Engineer: The target is spindle and kinetochore-associated protein 2 isoform X1 from Thalassophryne amazonica, with this sequence: METTVEKLEAMFQKSEADLDYIEKRLKLDFLTVCTESGGHTEENLVEMLDDLIAIKAKHKLLCSEFKEIAAAHQASMESIKANLTNVVQLIQQVQQTAASEVSPLTESEQKSAELLCASENTGELAGFNAAAQ

The starting minibinder is: PPPARRRHRRLIRVALRPARYAYDRAERARRRIAEDDDDDGDELLAALPVLILEPFPSVDVVKALVEIDP

Modelled complex:
């Protein structure tokens, strides 16, 4: 997913460089033609430059929208990662609390093991924490 | 003007119009997705192949033009 975004970014950067190169060459050709001749060739060069300008404008729009999508996707992934980290920490905290209660109750749990089995409110903390998503 | 410069100019002209059509198609596809307000993020992700494929055939032609001038 993020590897796909990186591949797309590289493709847009490559395309942008290619379009910039063509623009540079057409501008040099335009200047050369303007200094050497002023006929039908200039009309073709003007049309070519107009097409290139339209292409570059549309490419920039696509690139800008792709960057916005990639940024939104990245922000969503970071939010999901943060939520997962919080859930994992909460689960660990619940497990640590349950282990602490079981650990002290382990010595006196020989007597209260029967109570713990009878009390499902505490003994099924994993069930309670099933909503810790 | 030198013959190589005329040849390169002619090749660029032949490639520019198809490239423009490909970018026009990509822009129309993007605009169509943007007009659907309900699925901005999800539909744009589904449209990434279109956004990439439509311009990239035109970019391949541009790359060929660039490679003619080593």
């Amino acid at each position: 997913m993020e590897t796909t975004v990186e591949k797309l970014e590289a493709m847009f950067q490559k395309s942008e460089a290619d379009l910039d190169y063509i623009e540079k060459r057409l501008k040099l050709d335009f200047l050369t033609v303007c200094t050497e001749s002023g006929g039908h060739t200039e009309e073709n060069l003007v049309e070519m430059l107009d097409d290139l300008i339209a292409i570059k404008a549309k490419h920039k729009l696509l690139c800008s929208e792709f960057k916005e999508i990639a940024a939104a996707h990245q922000a969503s992934m970071e939010s999901i990662k943060a939520n997962l980290t919080n859930v994992v920490q909460l689960i660990q905290q619940v497990q640590q609390t349950a282990a602490s209660e079981v650990s002290p109750l382990t010595e006196s749990e020989q007597k209260s093991a029967e109570l713990l089995c009878a009390s499902e409110n505490t003994g099924e903390l994993a069930g309670f924490n099933a909503a810790a998503q | 003007p030198p013959p190589a410069r005329r040849r390169h100019r002619r090749l660029i002209r032949v490639a520019l119009r198809p490239a423009r059509y490909a970018y026009d198609r990509a822009e129309r596809a993007r605009r169509r997705i943007a007009e659907d307000d309900d699925d901005d993020g999800d539909e744009l992700l589904a449209a990434l192949p279109v956004l990439i494929l439509e311009p990239f055939p035109s970019v391949d032609v541009v790359k060929a033009l660039v490679e003619i001038d080593p």

Analyst: All structures and binding effects here come from computation rather than measurement.

Engineer: What does Y23F do? In the binder's first helix, Y23 lies against target I55, K58, H59 and L62, and hydrogen-bonds to H59.

Analyst: The variant ranks lower than the starting design, which remains the template for further edits. No reliable pose emerges. Phenylalanine keeps the ring but lacks the hydroxyl, so the bond to H59 may help position this helix.

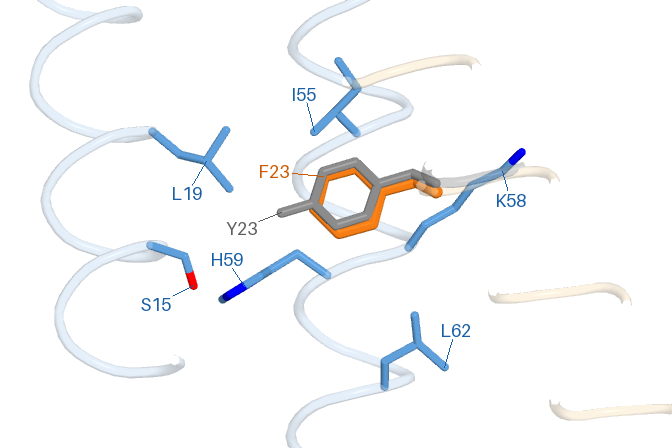
Y23F near target I55, K58, H59 and L62, with the old side chain gray, the new one orange and target residues blue. Here and below, any dashes link polar atoms that lie close in one sampled model; the text follows the consensus of the predictions, so the two can differ.

Engineer: And A19D, in the same helix? The alanine only grazes target I55.

Analyst: It ranks worse, and the binder's placement becomes uncertain. Aspartate probably pays a price for shedding water beside a hydrophobic side chain, where a small methyl group sits easily.

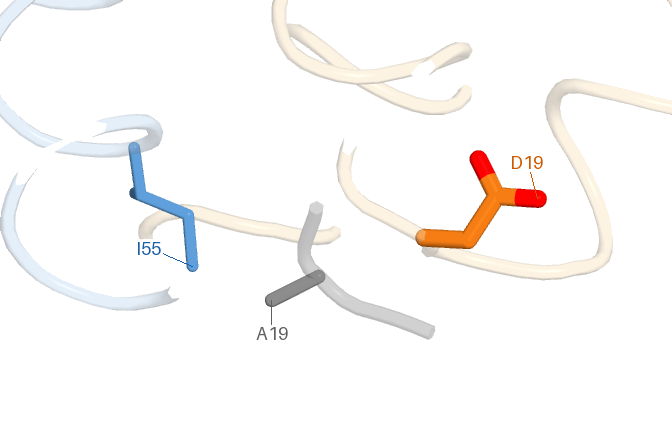
A19D beside target I55, with the variant laid onto the template's pose.

Engineer: D38P changes a binder loop residue that has no lasting contact with the target.

Analyst: The ranking is essentially unchanged, so D38 stays. Proline makes no steady contact either, though binder R30 loses its packing against target L62. The loop seems to tolerate a stiffer backbone here.

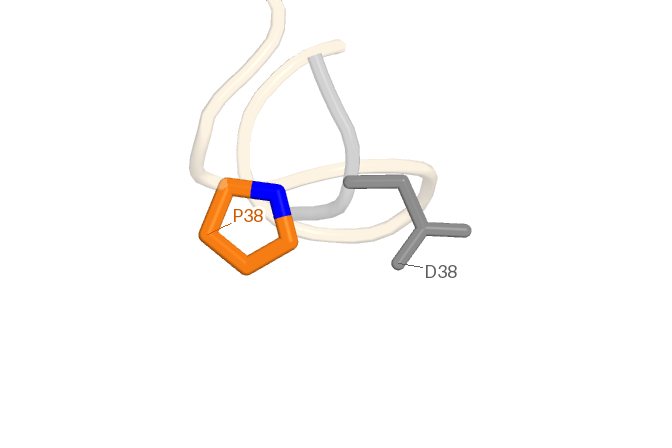
D38P, with the old binder laid onto the new pose and no target residue close enough to draw.

Engineer: What about R13T? This first-helix arginine rests on target M48.

Analyst: That is predicted to weaken binding, and no dependable pose remains. Threonine is short and branches next to the backbone, so it may both fall short of M48 and suit the helix poorly.

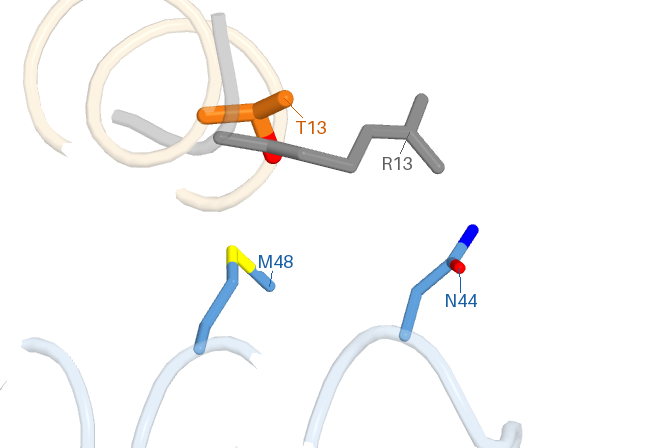
R13T near target N44 and M48.

Engineer: Y23K puts lysine in place of the tyrosine that contacts target I55, K58, H59 and L62.

Analyst: Predicted affinity is lower, again without a trustworthy pose. Lysine lacks the ring and brings positive charge near target K58. Together with Y23F, this suggests that the site favors a ring and hydroxyl combined.

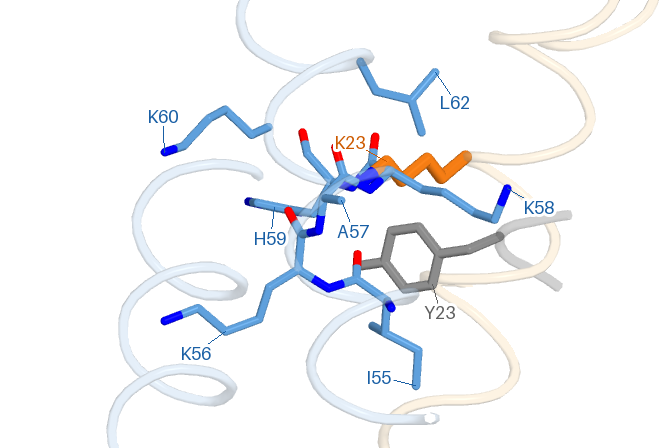
Y23K near target I55, K58, H59 and L62, with the variant laid onto the template's pose.

Engineer: How does L16E fare? L16, also in the first helix, packs against target M48.

Analyst: It ranks lower, and the complex cannot be modelled with confidence. The likely cause is a charged carboxylate replacing a nonpolar partner for the methionine.

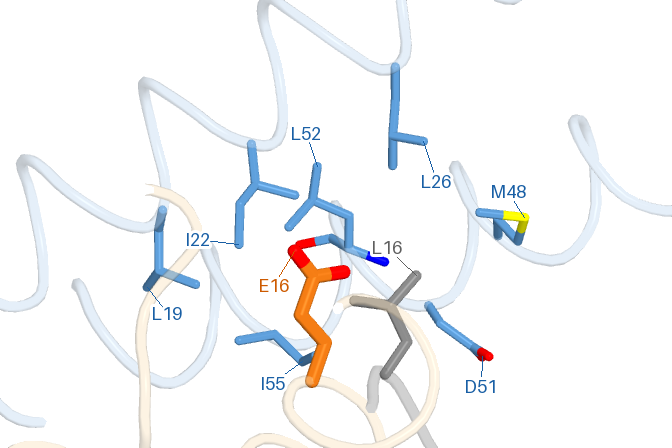
L16E among target L19, I22, L26, M48, L52 and I55, with the variant laid onto the template's pose.

Engineer: A47L is in the binder's second helix, where the alanine has no stable target contact.

Analyst: This variant ranks higher and becomes the template. Leucine has no stable target contact either, and binder R30 loses its contact with target L62, so the contacts don't explain the gain.

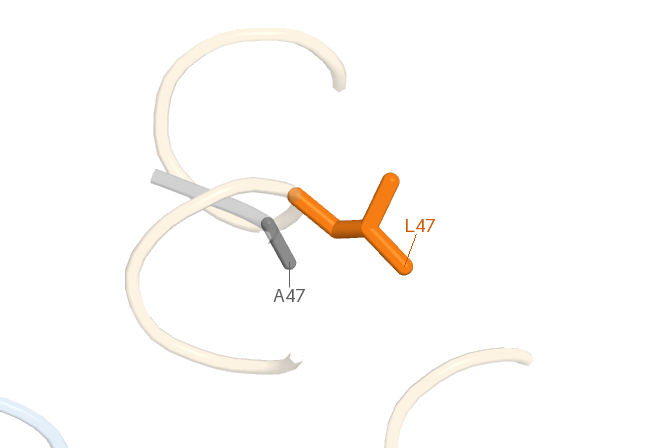
A47L, with the old binder laid onto the new pose and no target residue within drawing range.

Engineer: What happens with R13W? In this template, R13 touches target N44 and M48.

Analyst: It ranks far worse, with no convincing pose. Tryptophan offers plenty of nonpolar surface, but its broad, rigid ring may not fit where a slender arginine does.

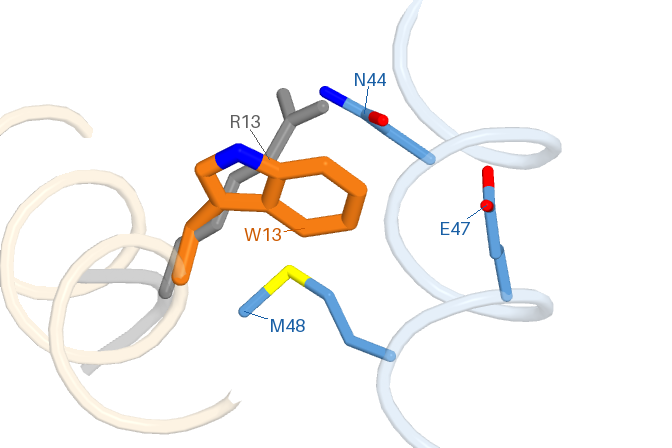
R13W near target N44, E47 and M48.

Engineer: And S58L? This second-helix serine makes no persistent contact with the target.

Analyst: Predicted affinity is higher, and S58L joins A47L in the template. The leucine makes no persistent contact itself, but the helix's packing changes. Binder L51, I52 and F56 gain target L62, L8 and F12, respectively, while binder L45 leaves target F66 and I69, and binder P49 leaves target L8. Leucine favors helices more than serine does, so it may act indirectly by steadying this one.

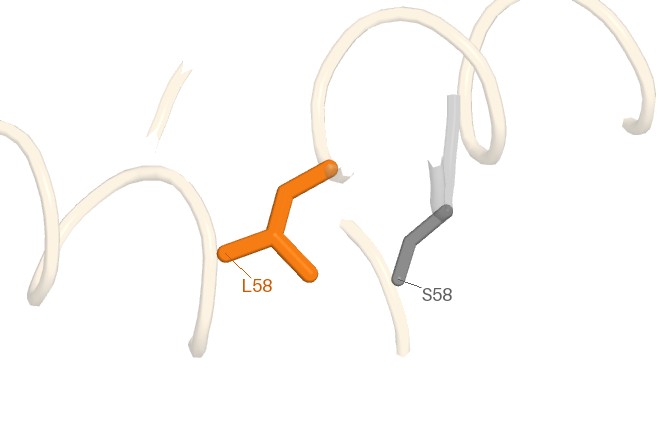
S58L, with the old binder laid onto the new pose and no target residue near enough to show.

Engineer: R20K keeps the charge at a first-helix position that forms a salt bridge with target D51 and packs against A54 and I55.

Analyst: The variant ranks worse. Lysine retains the bridge and touches D51 and I55, but not A54. Binder L53 gains target M11, while binder L51 loses target L62. Charge alone seems insufficient, and arginine's longer reach and flat tip may fit better.

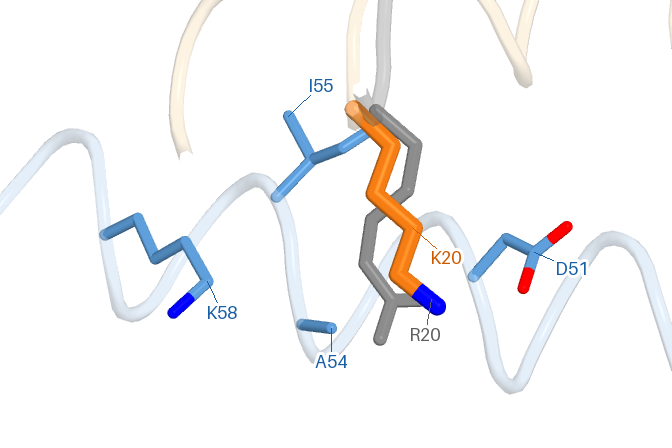
R20K near target D51, A54, I55 and K58.

Engineer: What about E27P? In the first helix, E27 pairs with the positive charge of target K58.

Analyst: It ranks much lower, and the pose is no longer reliable. Proline removes the charge and cannot donate the backbone hydrogen bond a helix needs. Either could matter, and this variant doesn't separate them.

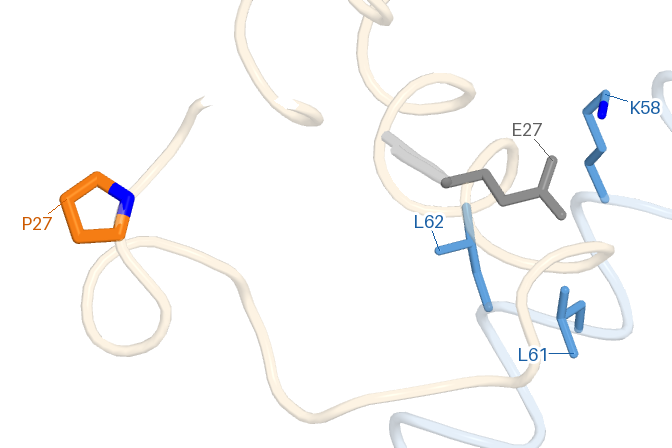
E27P near target K58, L61 and L62, with the variant laid onto the template's pose.

Engineer: K63R is in the second helix. The lysine lies along target D18, Y21 and I22, with a salt bridge to D18.

Analyst: The two rank about equally, so K63 stays. Arginine reproduces the packing and the bridge. Unlike binder position 20, this site appears content with either long, positive side chain.

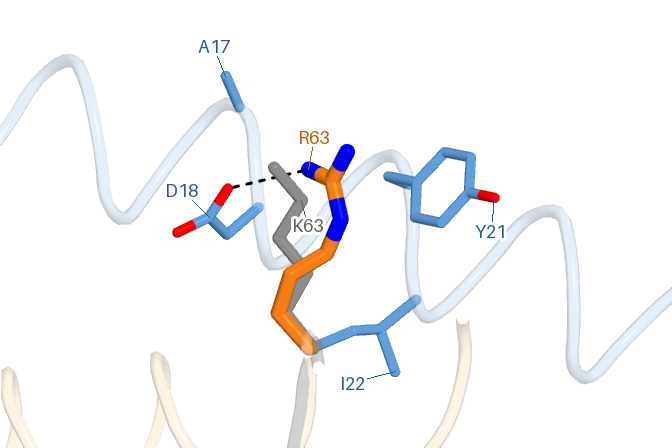
K63R near target D18, Y21 and I22.

Engineer: How about F56V? That second-helix ring sits against target M11, F12 and S15.

Analyst: It is predicted to weaken binding greatly. Valine only brushes S15. Binder L51 also loses target L62 and binder V66 loses target I22, though binder P49 regains target L8. Valine is probably too small to cover the hydrophobic patch at M11 and F12.

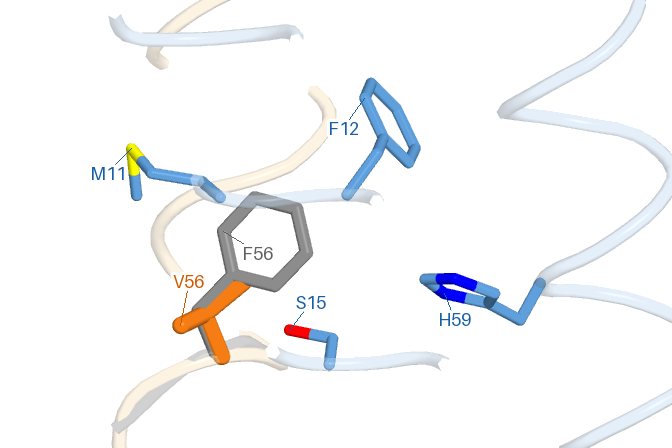
F56V near target M11, F12, S15 and H59.

Engineer: One helical turn along comes V59G, at a valine that touches target L19.

Analyst: That ranks far lower. The pose shifts, and glycine makes a backbone hydrogen bond to target D18. Contacts appear elsewhere, including binder H8 with target R25, but binder L51, I52 and F56 lose target L62, L8 and M11, respectively. Removing the side chain plausibly leaves a gap and loosens the helix.

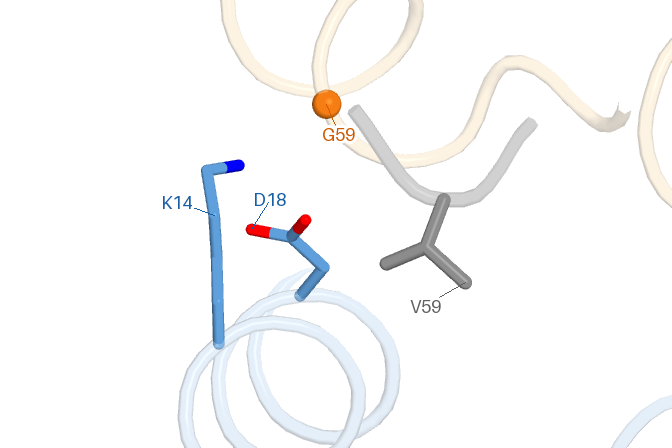
V59G near target K14 and D18, with the old binder laid onto the new pose.

Engineer: L47A restores the original alanine, replacing a leucine with no steady target contact.

Analyst: The ranking hardly moves, and the template keeps L47. Alanine makes no steady contact either. Other contacts are exchanged: binder L53 gains target L8 and M11, for example, while binder A26 and L51 lose target L62. With S58L present, leucine at 47 seems dispensable.

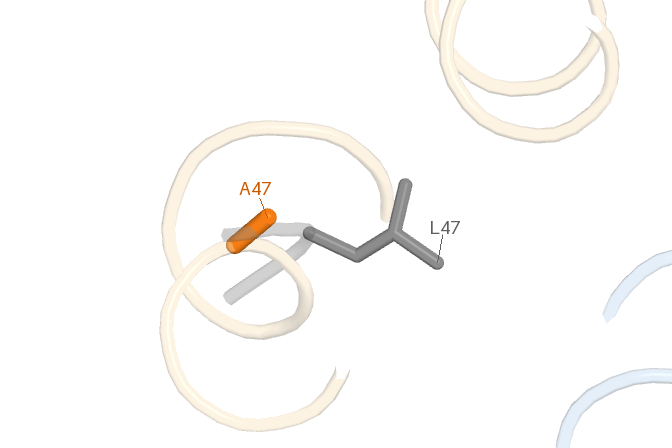
L47A, with no target residue close enough to draw.

Engineer: And R9I, early in the first helix? R9 touches target D29 and L45 and forms salt bridges with D29 and E42.

Analyst: Predicted affinity is much lower. In a shifted pose, isoleucine contacts target L26, D29, F30, V33, E43 and M48, but the bridges are gone, as is the one between binder R13 and target E47. The new packing apparently cannot replace charge pairing that may hold this end in register.

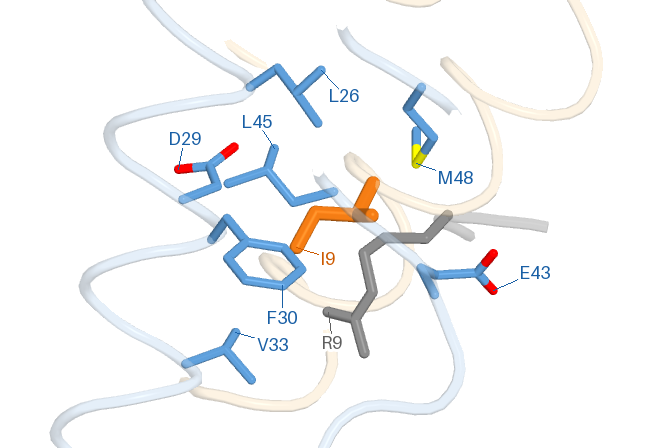
R9I among target L26, D29, F30, V33, E43, L45 and M48.

Engineer: P55M replaces a second-helix proline that has no regular target contact.

Analyst: It ranks better and is carried into the template. Methionine reaches target F12 and L62, likely filling a hydrophobic space between them, and removing proline may also help the helix. There are apparent costs. Binder E27 now packs against target K58 without a salt bridge, and binder R20 sits near that lysine's like charge. Binder R9 and Y23 also lose target L45 and L62, respectively.

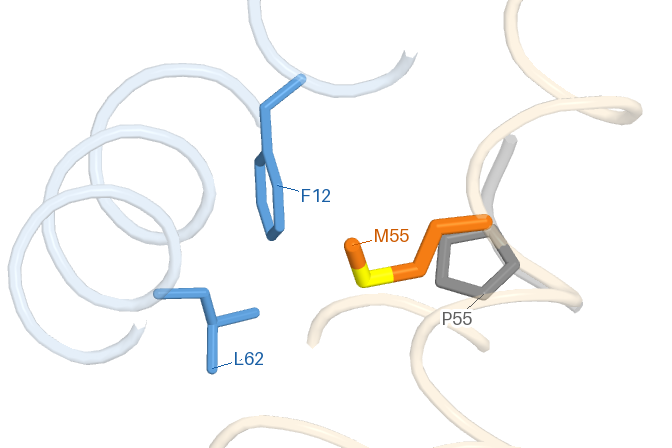
P55M beside target F12 and L62.

Engineer: What does R13L do? R13 now packs against target N44 and M48 and forms a salt bridge with E47.

Analyst: It ranks level with the template, so R13 stays. Leucine touches all of those residues without the bridge, and binder R6 gains a salt bridge to target E42. Given the threonine and tryptophan results on earlier templates, reach and shape probably matter more here than charge.

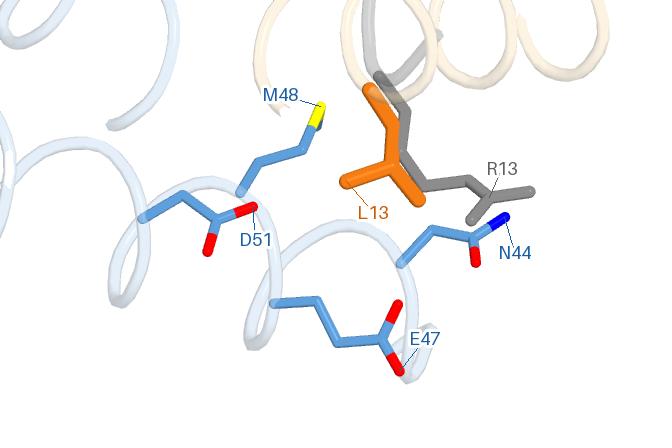
R13L near target N44, E47, M48 and D51.

Engineer: Which design is best overall?

Analyst: The one with A47L+S58L+P55M, which ranks far higher than the start and has a confidently predicted interface. Its sequence is: PPPARRRHRRLIRVALRPARYAYDRAERARRRIAEDDDDDGDELLALLPVLILEMFPLVDVVKALVEIDP

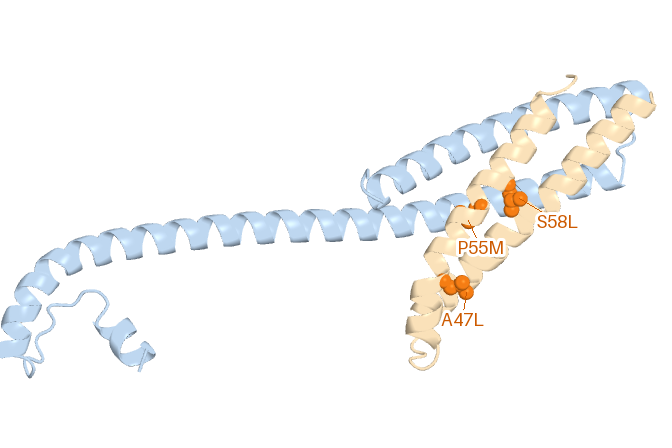
The final complex, with the target pale blue, the binder pale orange and side chains that differ from the start as orange spheres.

Engineer: What does this target want from a binder?

Analyst: The predictions favor two helices that combine hydrophobic packing with well-placed charges. On the binder's first helix, they favor nonpolar L16 and a slender arginine or leucine at 13 against target M48, arginine at 20 for target D51, and tyrosine at 23 for target H59. R9 is preferred over isoleucine, although it has no steady contact in the final model. Binder R5, R17, D24 and R30 pair with target E36, D51, K58 and E65, respectively, but these pairings are untested by edits.

On the second helix, they favor methionine at 55 for target F12 and L62, a large ring at 56 for target M11 and F12, valine at 59 for target L19, and lysine or arginine at 63 for target D18. Leucine at 58 seems to help indirectly.

They argue against acidic residues at binder positions 16 and 19, threonine or tryptophan at 13, proline at 27, and smaller side chains at 56 and 59.